Nanobody design against a bacterial toxin

Target, a bacterial toxin: MIANLLEVNQIKLSIQSKKNEVINFLEKLNAILCDNDFNADTDIILIRKKKKKEEEPFSTPYTLLDLDYDVSDVINRLKELTLEEYAETLIDKDDLNPPLLFVFGKELKEKQIYVKVKVKGNRRKHVLCVSFHYAKEKMSFPYA

Starting nanobody, numbered sequentially: EVQLVESGGGLVQAGGSLRLSCVASGIDLEDAYVAWYRQPPGNERDWVATIYRELTFYADSVKGRFTVSRDNAKNTLYLQMNSLEPEDTATYYCWDYVGDIWGQGTLVTVSS

Co-folded model of the target and the binder:
């Protein structure tokens, strides 16, 4: 029995996707969000994960409340993502289908919003937004 | 243009092994995000395994029995399937994430 090295190690894995891979991801994302048949109740899932007290200001629930954002506001910000806002690609240890999460940073009034997102499904695709929160640390953008 | 052609399917007894191949043209598999999916009769396509650079990922149902690999010189993706069970019966497809391109599939039938 051969253990998968990535699954045995609890090390967070970060990689840099190529420009064409990020562009393709953004095209897939917008094909869903801009579809004439788009339905926010079924075609996007926004994870509102709470964090410990010291990290609460960098949680999605806190950030949405502070921005006075609902899901439609998040959708609009996702539609605006660009290659230049790409930061990194992470392995989703909790959901390997698909394994890649794309991370972007969006500037809003001199604050950075950490956006972590994937597209799921093979027939009816939907957007899974895992994070939409104020960045705890300054983000870097390899294609800016 | 990207093309993916699967082969190696067939009839095999439970407990047996098969190796599937997916020959690619129009992309360099060494740098690609490619996966195996399967579609059991009358069901939706299920993810099986993914290879991306040196990283491999497996569905829980096949972990430890299936191995995805790549031969860069032949630009070919492989799925080695061991300890096959009747529940592994399906049409197996390879898939390129960037182009969203599917092969035609190859049928695997596992008899009890």
């Amino acid at each position: 029995m051969i253990a998968n090295l990535l699954e045995v190690n609890q090390i967070k894995l970060s990689i840099q996707s190529k420009k064409n891979e990020v562009i393709n991801f953004l095209e897939k994302l917008n094909a869903i969000l801009c579809d004439n048949d788009f339905n926010a109740d079924t075609d996007i899932i926004l994870i509102r994960k709470k964090k410990k007290k010291e990290e609460e200001p960098f949680s999605t629930p806190y950030t949405l409340l502070d921005l006075d954002y609902d899901v439609s506001d998040v959708i609009n910000r996702l539609k605006e993502l660009t290659l230049e806002e790409y930061a990194e690609t992470l392995i989703d240890k909790d959901d390997l289908n698909p394994p890649l999460l794309f991370v972007f940073g969006k500037e809003l009034k001199e604050k950075q919003i950490y956006v972590k997102v994937k597209v799921k499904g093979n027939r009816r695709k939907h957007v899974l937004c895992v994070s939409f929160h104020y960045a705890k640390e300054k983000m870097s953008f390899p294609y800016a | 243009e990207v093309q993916l052609v699967e082969s190696g399917g067939g009839l095999v007894q439970a407990g047996g092994s098969l190796r599937l191949s997916c020959v690619a043209s129009g992309i360099d598999l060494e740098d690609a995000y490619v996966a195996w999916y399967r579609q059991p009769p009358g069901n939706e396509r299920d993810w099986v395994a993914t290879i991306y650079r040196e990283l491999t990922f497996y569905a829980d149902s096949v972990k430890g029995r299936f191995t995805v690999s790549r031969d860069n010189a032949k630009n070919t993706l492989y799925l080695q399937m061991n300890s096959l069970e009747p529940e592994d019966t399906a049409t197996y497809y390879c898939w390129d994430y960037v182009g969203d391109i599917w092969g035609q599939g190859t049928l695997v039938t596992v008899s009890s």

All structures and binding effects here are computed predictions, not experimental results.

The first variant is R53Y+L55M, in the nanobody's CDR2. R53 forms a salt bridge with target E21 and a hydrogen bond to the target Q16 backbone, while L55 only grazes target L13 and I91. Predicted affinity is much lower, and the starting nanobody remains the working design. No reliable pose emerges. Losing the salt bridge is a plausible cause, but the two mutations cannot be separated.

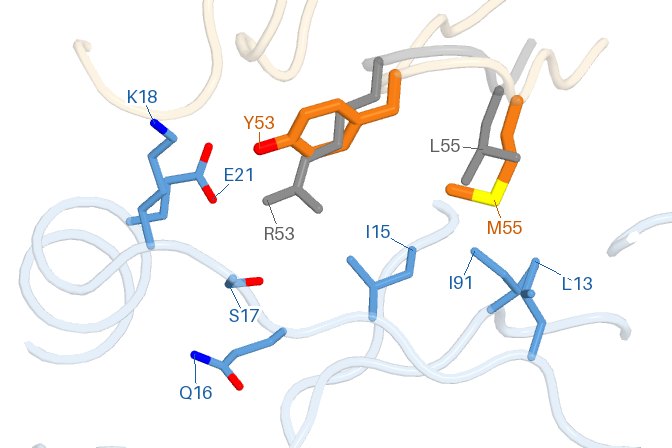
R53Y+L55M near target L13, Q16, E21 and I91, with old side chains gray, new ones orange and target residues blue. Only one of the repeated predictions is pictured each time, with dashes for its possible hydrogen bonds; the text follows the consensus of the predictions, so the two can differ.

Y52T replaces a CDR2 tyrosine that lies against target I15, E21 and L100 and hydrogen bonds to E21. This variant is expected to be a much weaker binder. Its placement is uncertain, but threonine is probably too short to reach these partners.

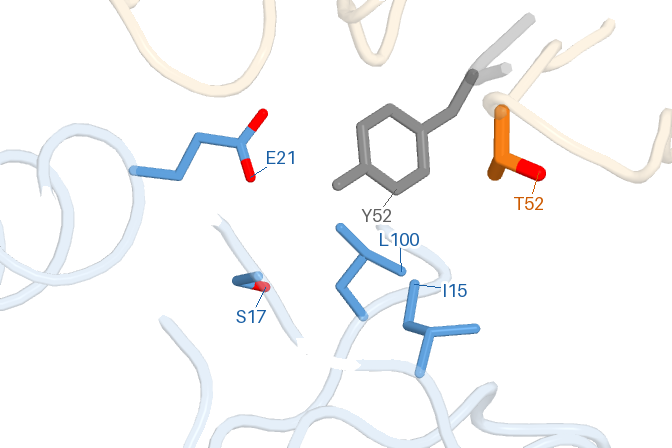
Y52T beside target I15, E21 and L100.

T50K changes a CDR2 residue that just brushes target P99. The modelled interaction gets far weaker, with no dependable pose. A long, charged side chain may fit poorly beside the target's prolines.

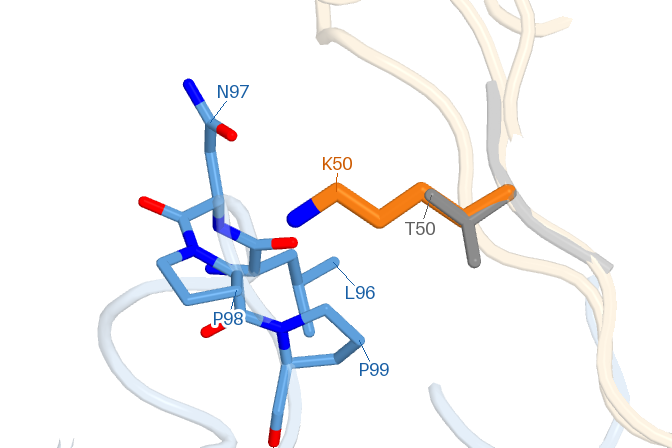
T50K, overlaid on the working design's pose, near target N97, P98 and P99.

Y52N puts a small amide in place of the ring that contacts target I15, E21 and L100. It is predicted to diminish binding sharply. The geometry is unresolved, but together with Y52T this suggests that a short polar group cannot stand in for tyrosine.

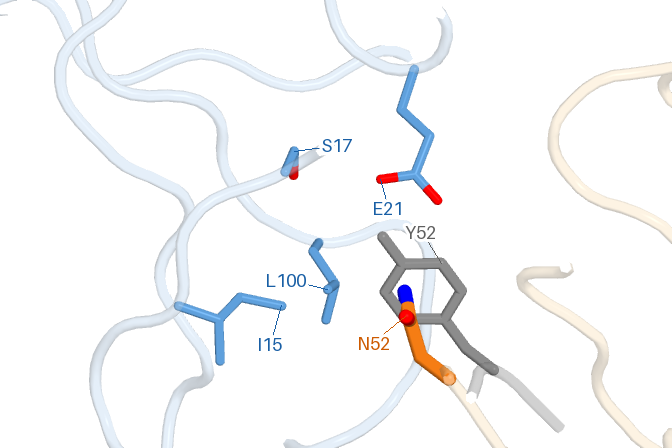
Y52N with target I15, E21 and L100.

T50Y+R53K alters both the light contact with target P99 and the arginine that holds target Q16 and E21. Predicted affinity is lower. Y50 meets target N97, P98 and P99 and hydrogen bonds to N97, while K53 keeps the salt bridge but loses the bond to target Q16. The added contacts may not make up for that loss, or the larger Y50 may carry its own cost.

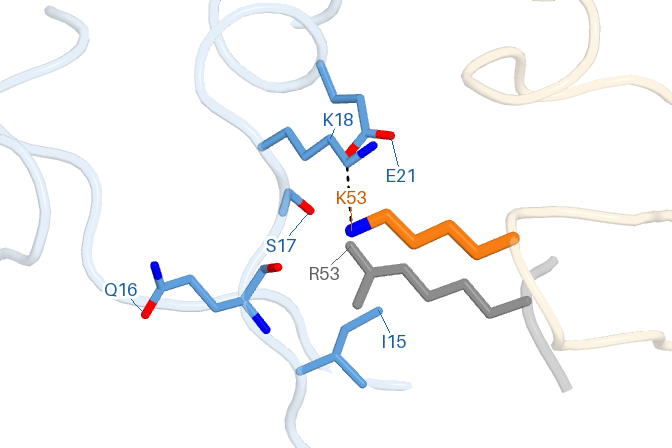
R53K near target Q16 and E21.

Y52F+F57W removes the hydroxyl that bonds to target E21 and enlarges a CDR2 ring resting on target I91, L96 and P99. A much weaker binder is expected, and it cannot be placed reliably. The missing hydrogen bond, crowding by tryptophan, or both could be responsible.

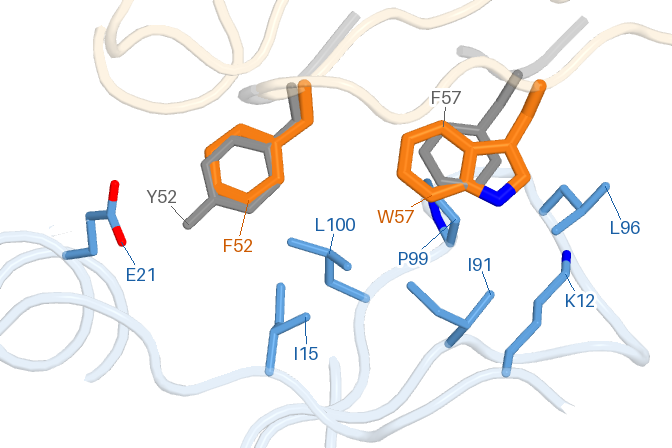
Y52F+F57W among target I15, E21, I91, L96 and P99.

D31S+F57I replaces a CDR1 aspartate paired with target K18 and the ring on target I91, L96 and P99. The modelled interaction gets weaker. The new contacts are uncertain, though serine cannot form a salt bridge and isoleucine lacks a flat aromatic face.

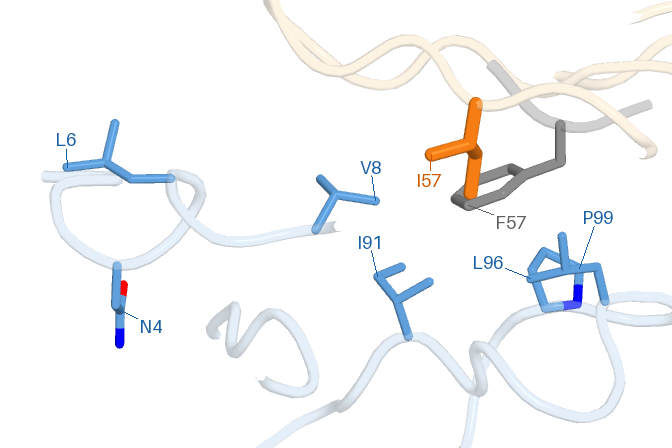
F57I beside target I91, L96 and P99.

Y52F+R53L changes both CDR2 side chains that make polar contacts with target E21. Predicted affinity is far lower, and no clear pose is found. Neither new side chain can hydrogen bond, which may leave that carboxylate without partners.

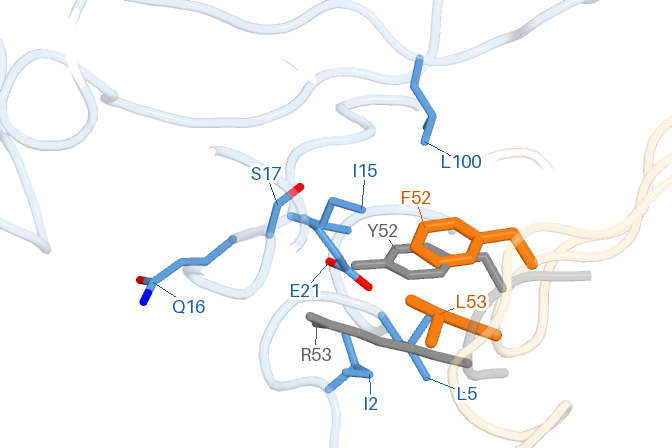
Y52F+R53L near target I15, Q16 and E21.

Y97E mutates a CDR3 residue that leans on target K28 and hydrogen bonds to it through the binder's backbone. The mutation is predicted to diminish binding greatly. With no trustworthy pose, one can only infer that the ring's packing is worth more than a possible charge pair with the lysine.

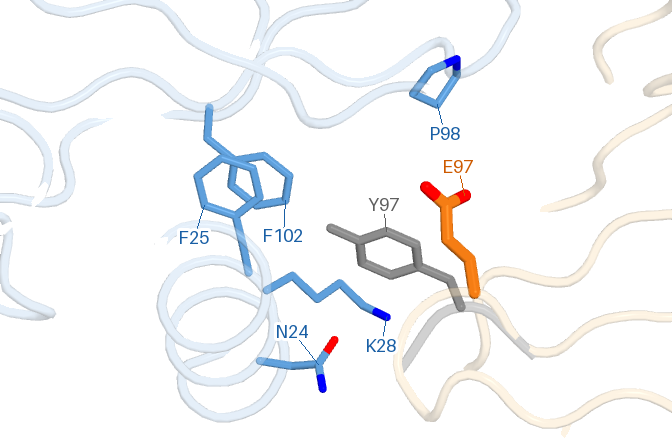
Y97E, overlaid on the working design's pose, near target F25, K28 and P98.

L55P+F57Y puts proline in place of the CDR2 leucine that grazes target L13 and I91, and adds a hydroxyl to the ring on target I91, L96 and P99. The modelled interaction gets much weaker, and the binder's position cannot be pinned down. Proline may strain the loop's backbone, or the hydroxyl may sit poorly among nonpolar side chains, but the two effects cannot be told apart.

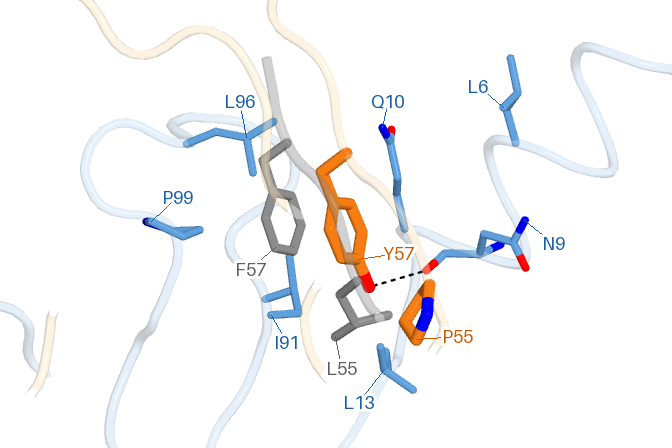
L55P+F57Y near target L13, I91, L96 and P99.

R53G+Y97M removes the arginine bound to target Q16 and E21 and exchanges the ring on target K28 for a flexible chain. The variant is expected to be a far weaker binder. Its pose is uncertain, and either the lost charge or the lost ring could account for the result.

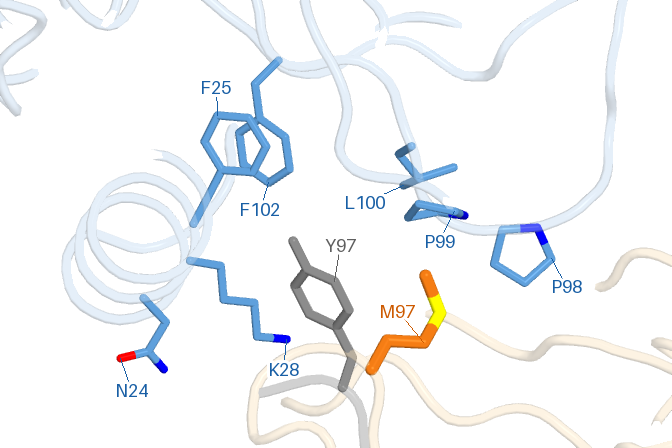
Y97M beside target F25, K28 and P98.

Y33D swaps a CDR1 tyrosine that covers target P99 and L100 for aspartate. Predicted affinity is lower. D33 retains only target L100, although binder T50 and Y97 gain contacts with target P99 and P98, respectively. A small charged residue probably suits this nonpolar patch poorly.

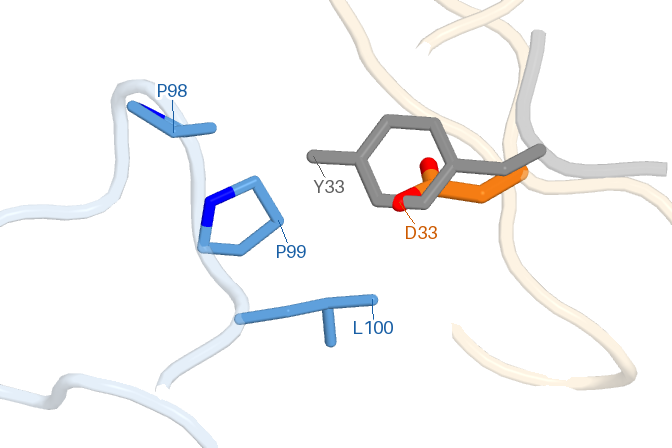
Y33D beside target P98, P99 and L100.

E54G removes a CDR2 side chain that has no persistent contact with the target. The modelled interaction gets stronger, and this variant becomes the working design. G54 makes no steady contact either, so contacts do not explain the gain. Glycine may let the loop adopt a more favorable shape.

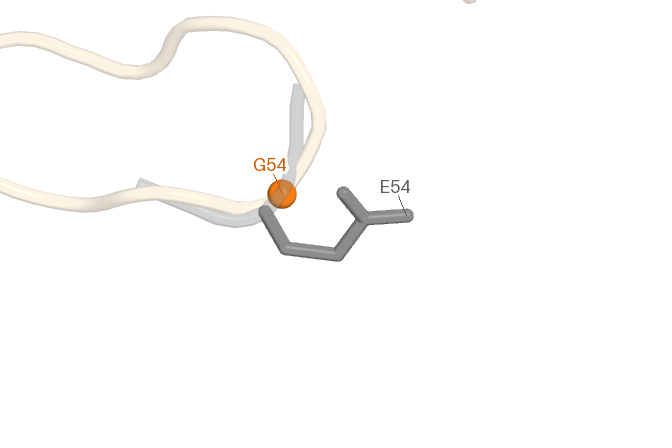
E54G, with no target residue close enough to be drawn.

R53K+V98W changes the arginine at target Q16 and E21, along with a CDR3 valine that now only skims target N24 and K28. The pair is predicted to boost binding and is carried forward. W98 spreads across target E21, N24, F25 and F102. K53 keeps the salt bridge but loses the target Q16 bond and sits near the like charge of target K18. Binder T50 and Y97 gain packing on target P99 and P98, and binder Y52 gains a hydrogen bond to target S17. The tryptophan's broad surface may outweigh a cost from lysine, though this variant isolates neither.

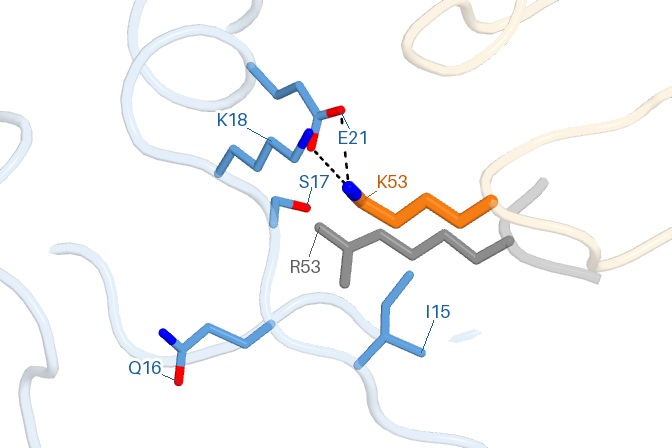
R53K among target Q16, K18 and E21.

K53R+T56V restores arginine where lysine sits by target E21 and K18, and replaces a CDR2 threonine with no lasting target contact. Predicted affinity is much higher, and both mutations enter the working design. R53 again bonds to the target Q16 backbone. V56 touches target E7 and forms a backbone-to-backbone hydrogen bond with target L6, while binder L55, F57 and Y58 gain contacts with target L6, L96 and E7, respectively. Valine favors an extended backbone and may help CDR2 pair with the target's N-terminal segment, but each mutation's share is unknown.

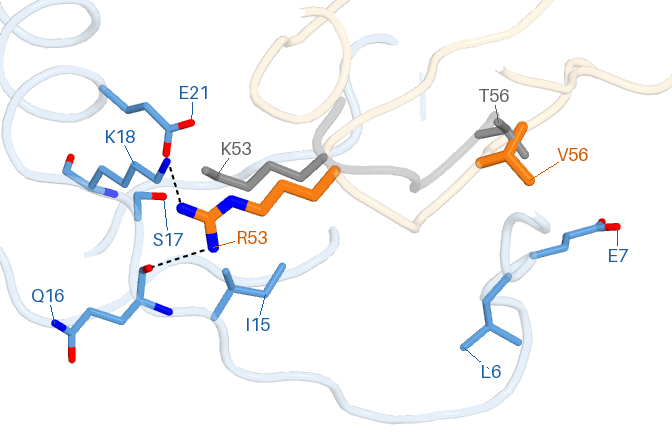
K53R+T56V with target L6, E7, Q16 and E21.

W98A trims away the ring lying on target E21, N24, F25 and F102. The result is expected to be a weaker binder, so W98 stays. A98 makes backbone hydrogen bonds to target N24 and K28, but the packing is gone, and binder Y33, Y37 and L55 each lose an interaction. This supports a contribution from the tryptophan itself.

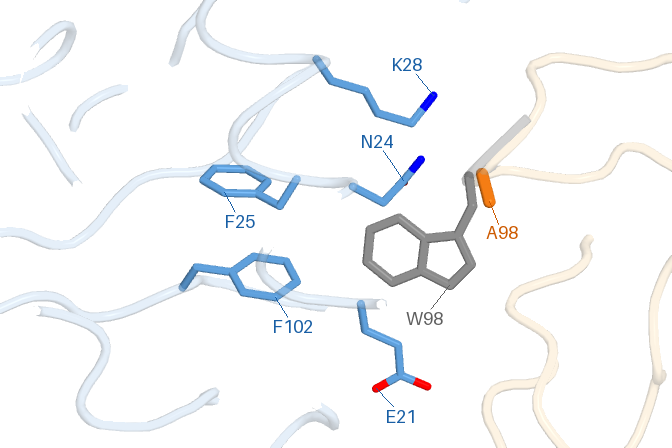
W98A near target E21, N24, F25 and F102.

F57G deletes the side chain seated on target I91, L96 and P99. The modelled interaction gets much weaker. G57 scarcely reaches target L96, and the pose shifts. Despite some new packing elsewhere, binder Y52 loses its hydrogen bonds to target S17 and E21, and binder Y33 its bond to the target L100 backbone. The ring likely helps hold the whole interface in register.

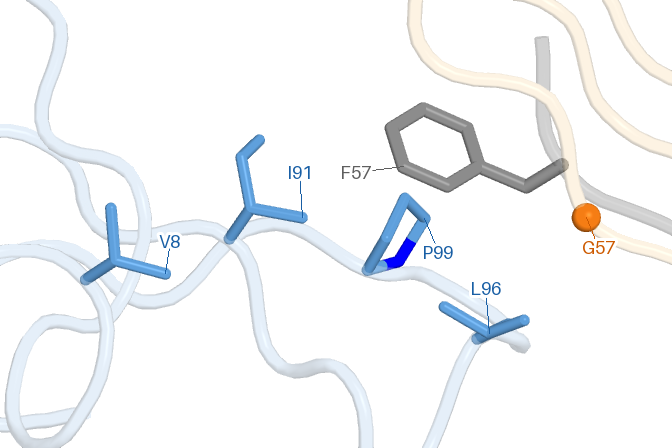
F57G beside target I91, L96 and P99.

Y33L+D100S replaces the tyrosine that covers target P99 and L100 and bonds to the latter's backbone, plus a CDR3 aspartate paired with target K125. Predicted affinity is much lower. L33 keeps the packing without the hydrogen bond, S100 trades the salt bridge for hydrogen bonds to target K28 and K125, and binder L55 leaves target L6. Either lost polar interaction may matter.

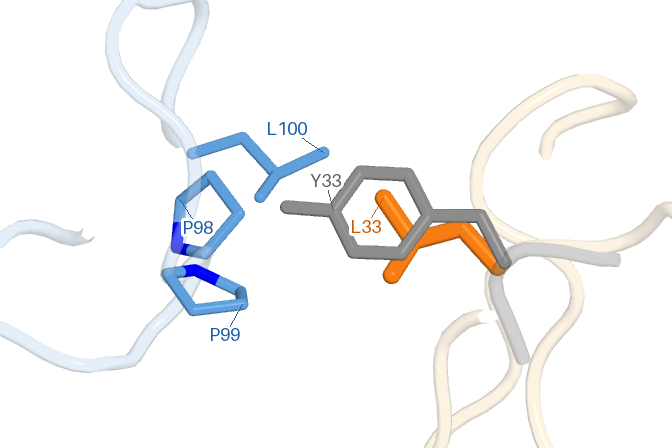
Y33L with target P98, P99 and L100.

The best design overall is E54G+T56V+V98W. It has a confidently modelled interface and is expected to be a much stronger binder than the starting nanobody.

Final sequence: EVQLVESGGGLVQAGGSLRLSCVASGIDLEDAYVAWYRQPPGNERDWVATIYRGLVFYADSVKGRFTVSRDNAKNTLYLQMNSLEPEDTATYYCWDYWGDIWGQGTLVTVSS

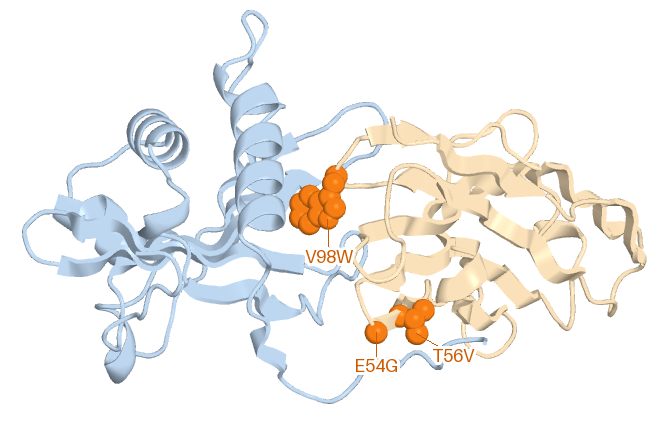
The final complex, with the target pale blue, the binder pale orange and the side chains changed from the start as orange spheres.

Against this target, the predictions favor aromatic side chains on the nonpolar patches: binder F57 on target I91, L96 and P99, binder Y33 on target P99 and L100, and binder Y97 and W98 along the target helix bearing N24, F25 and K28. Target E21 appears best served by binder Y52 and R53 together, with arginine also reaching the target Q16 backbone. The acidic binder residues D31 and D100 complement target K18 and K125, although neither is tested alone. In CDR2, the predictions favor glycine at 54 and, alongside R53, valine at 56; both make backbone hydrogen bonds with target L6 in the final model. They disfavor shrinking the aromatic residues, placing acids at binder positions 33 or 97, putting lysine at 50, and combinations that remove the positive charge at 53.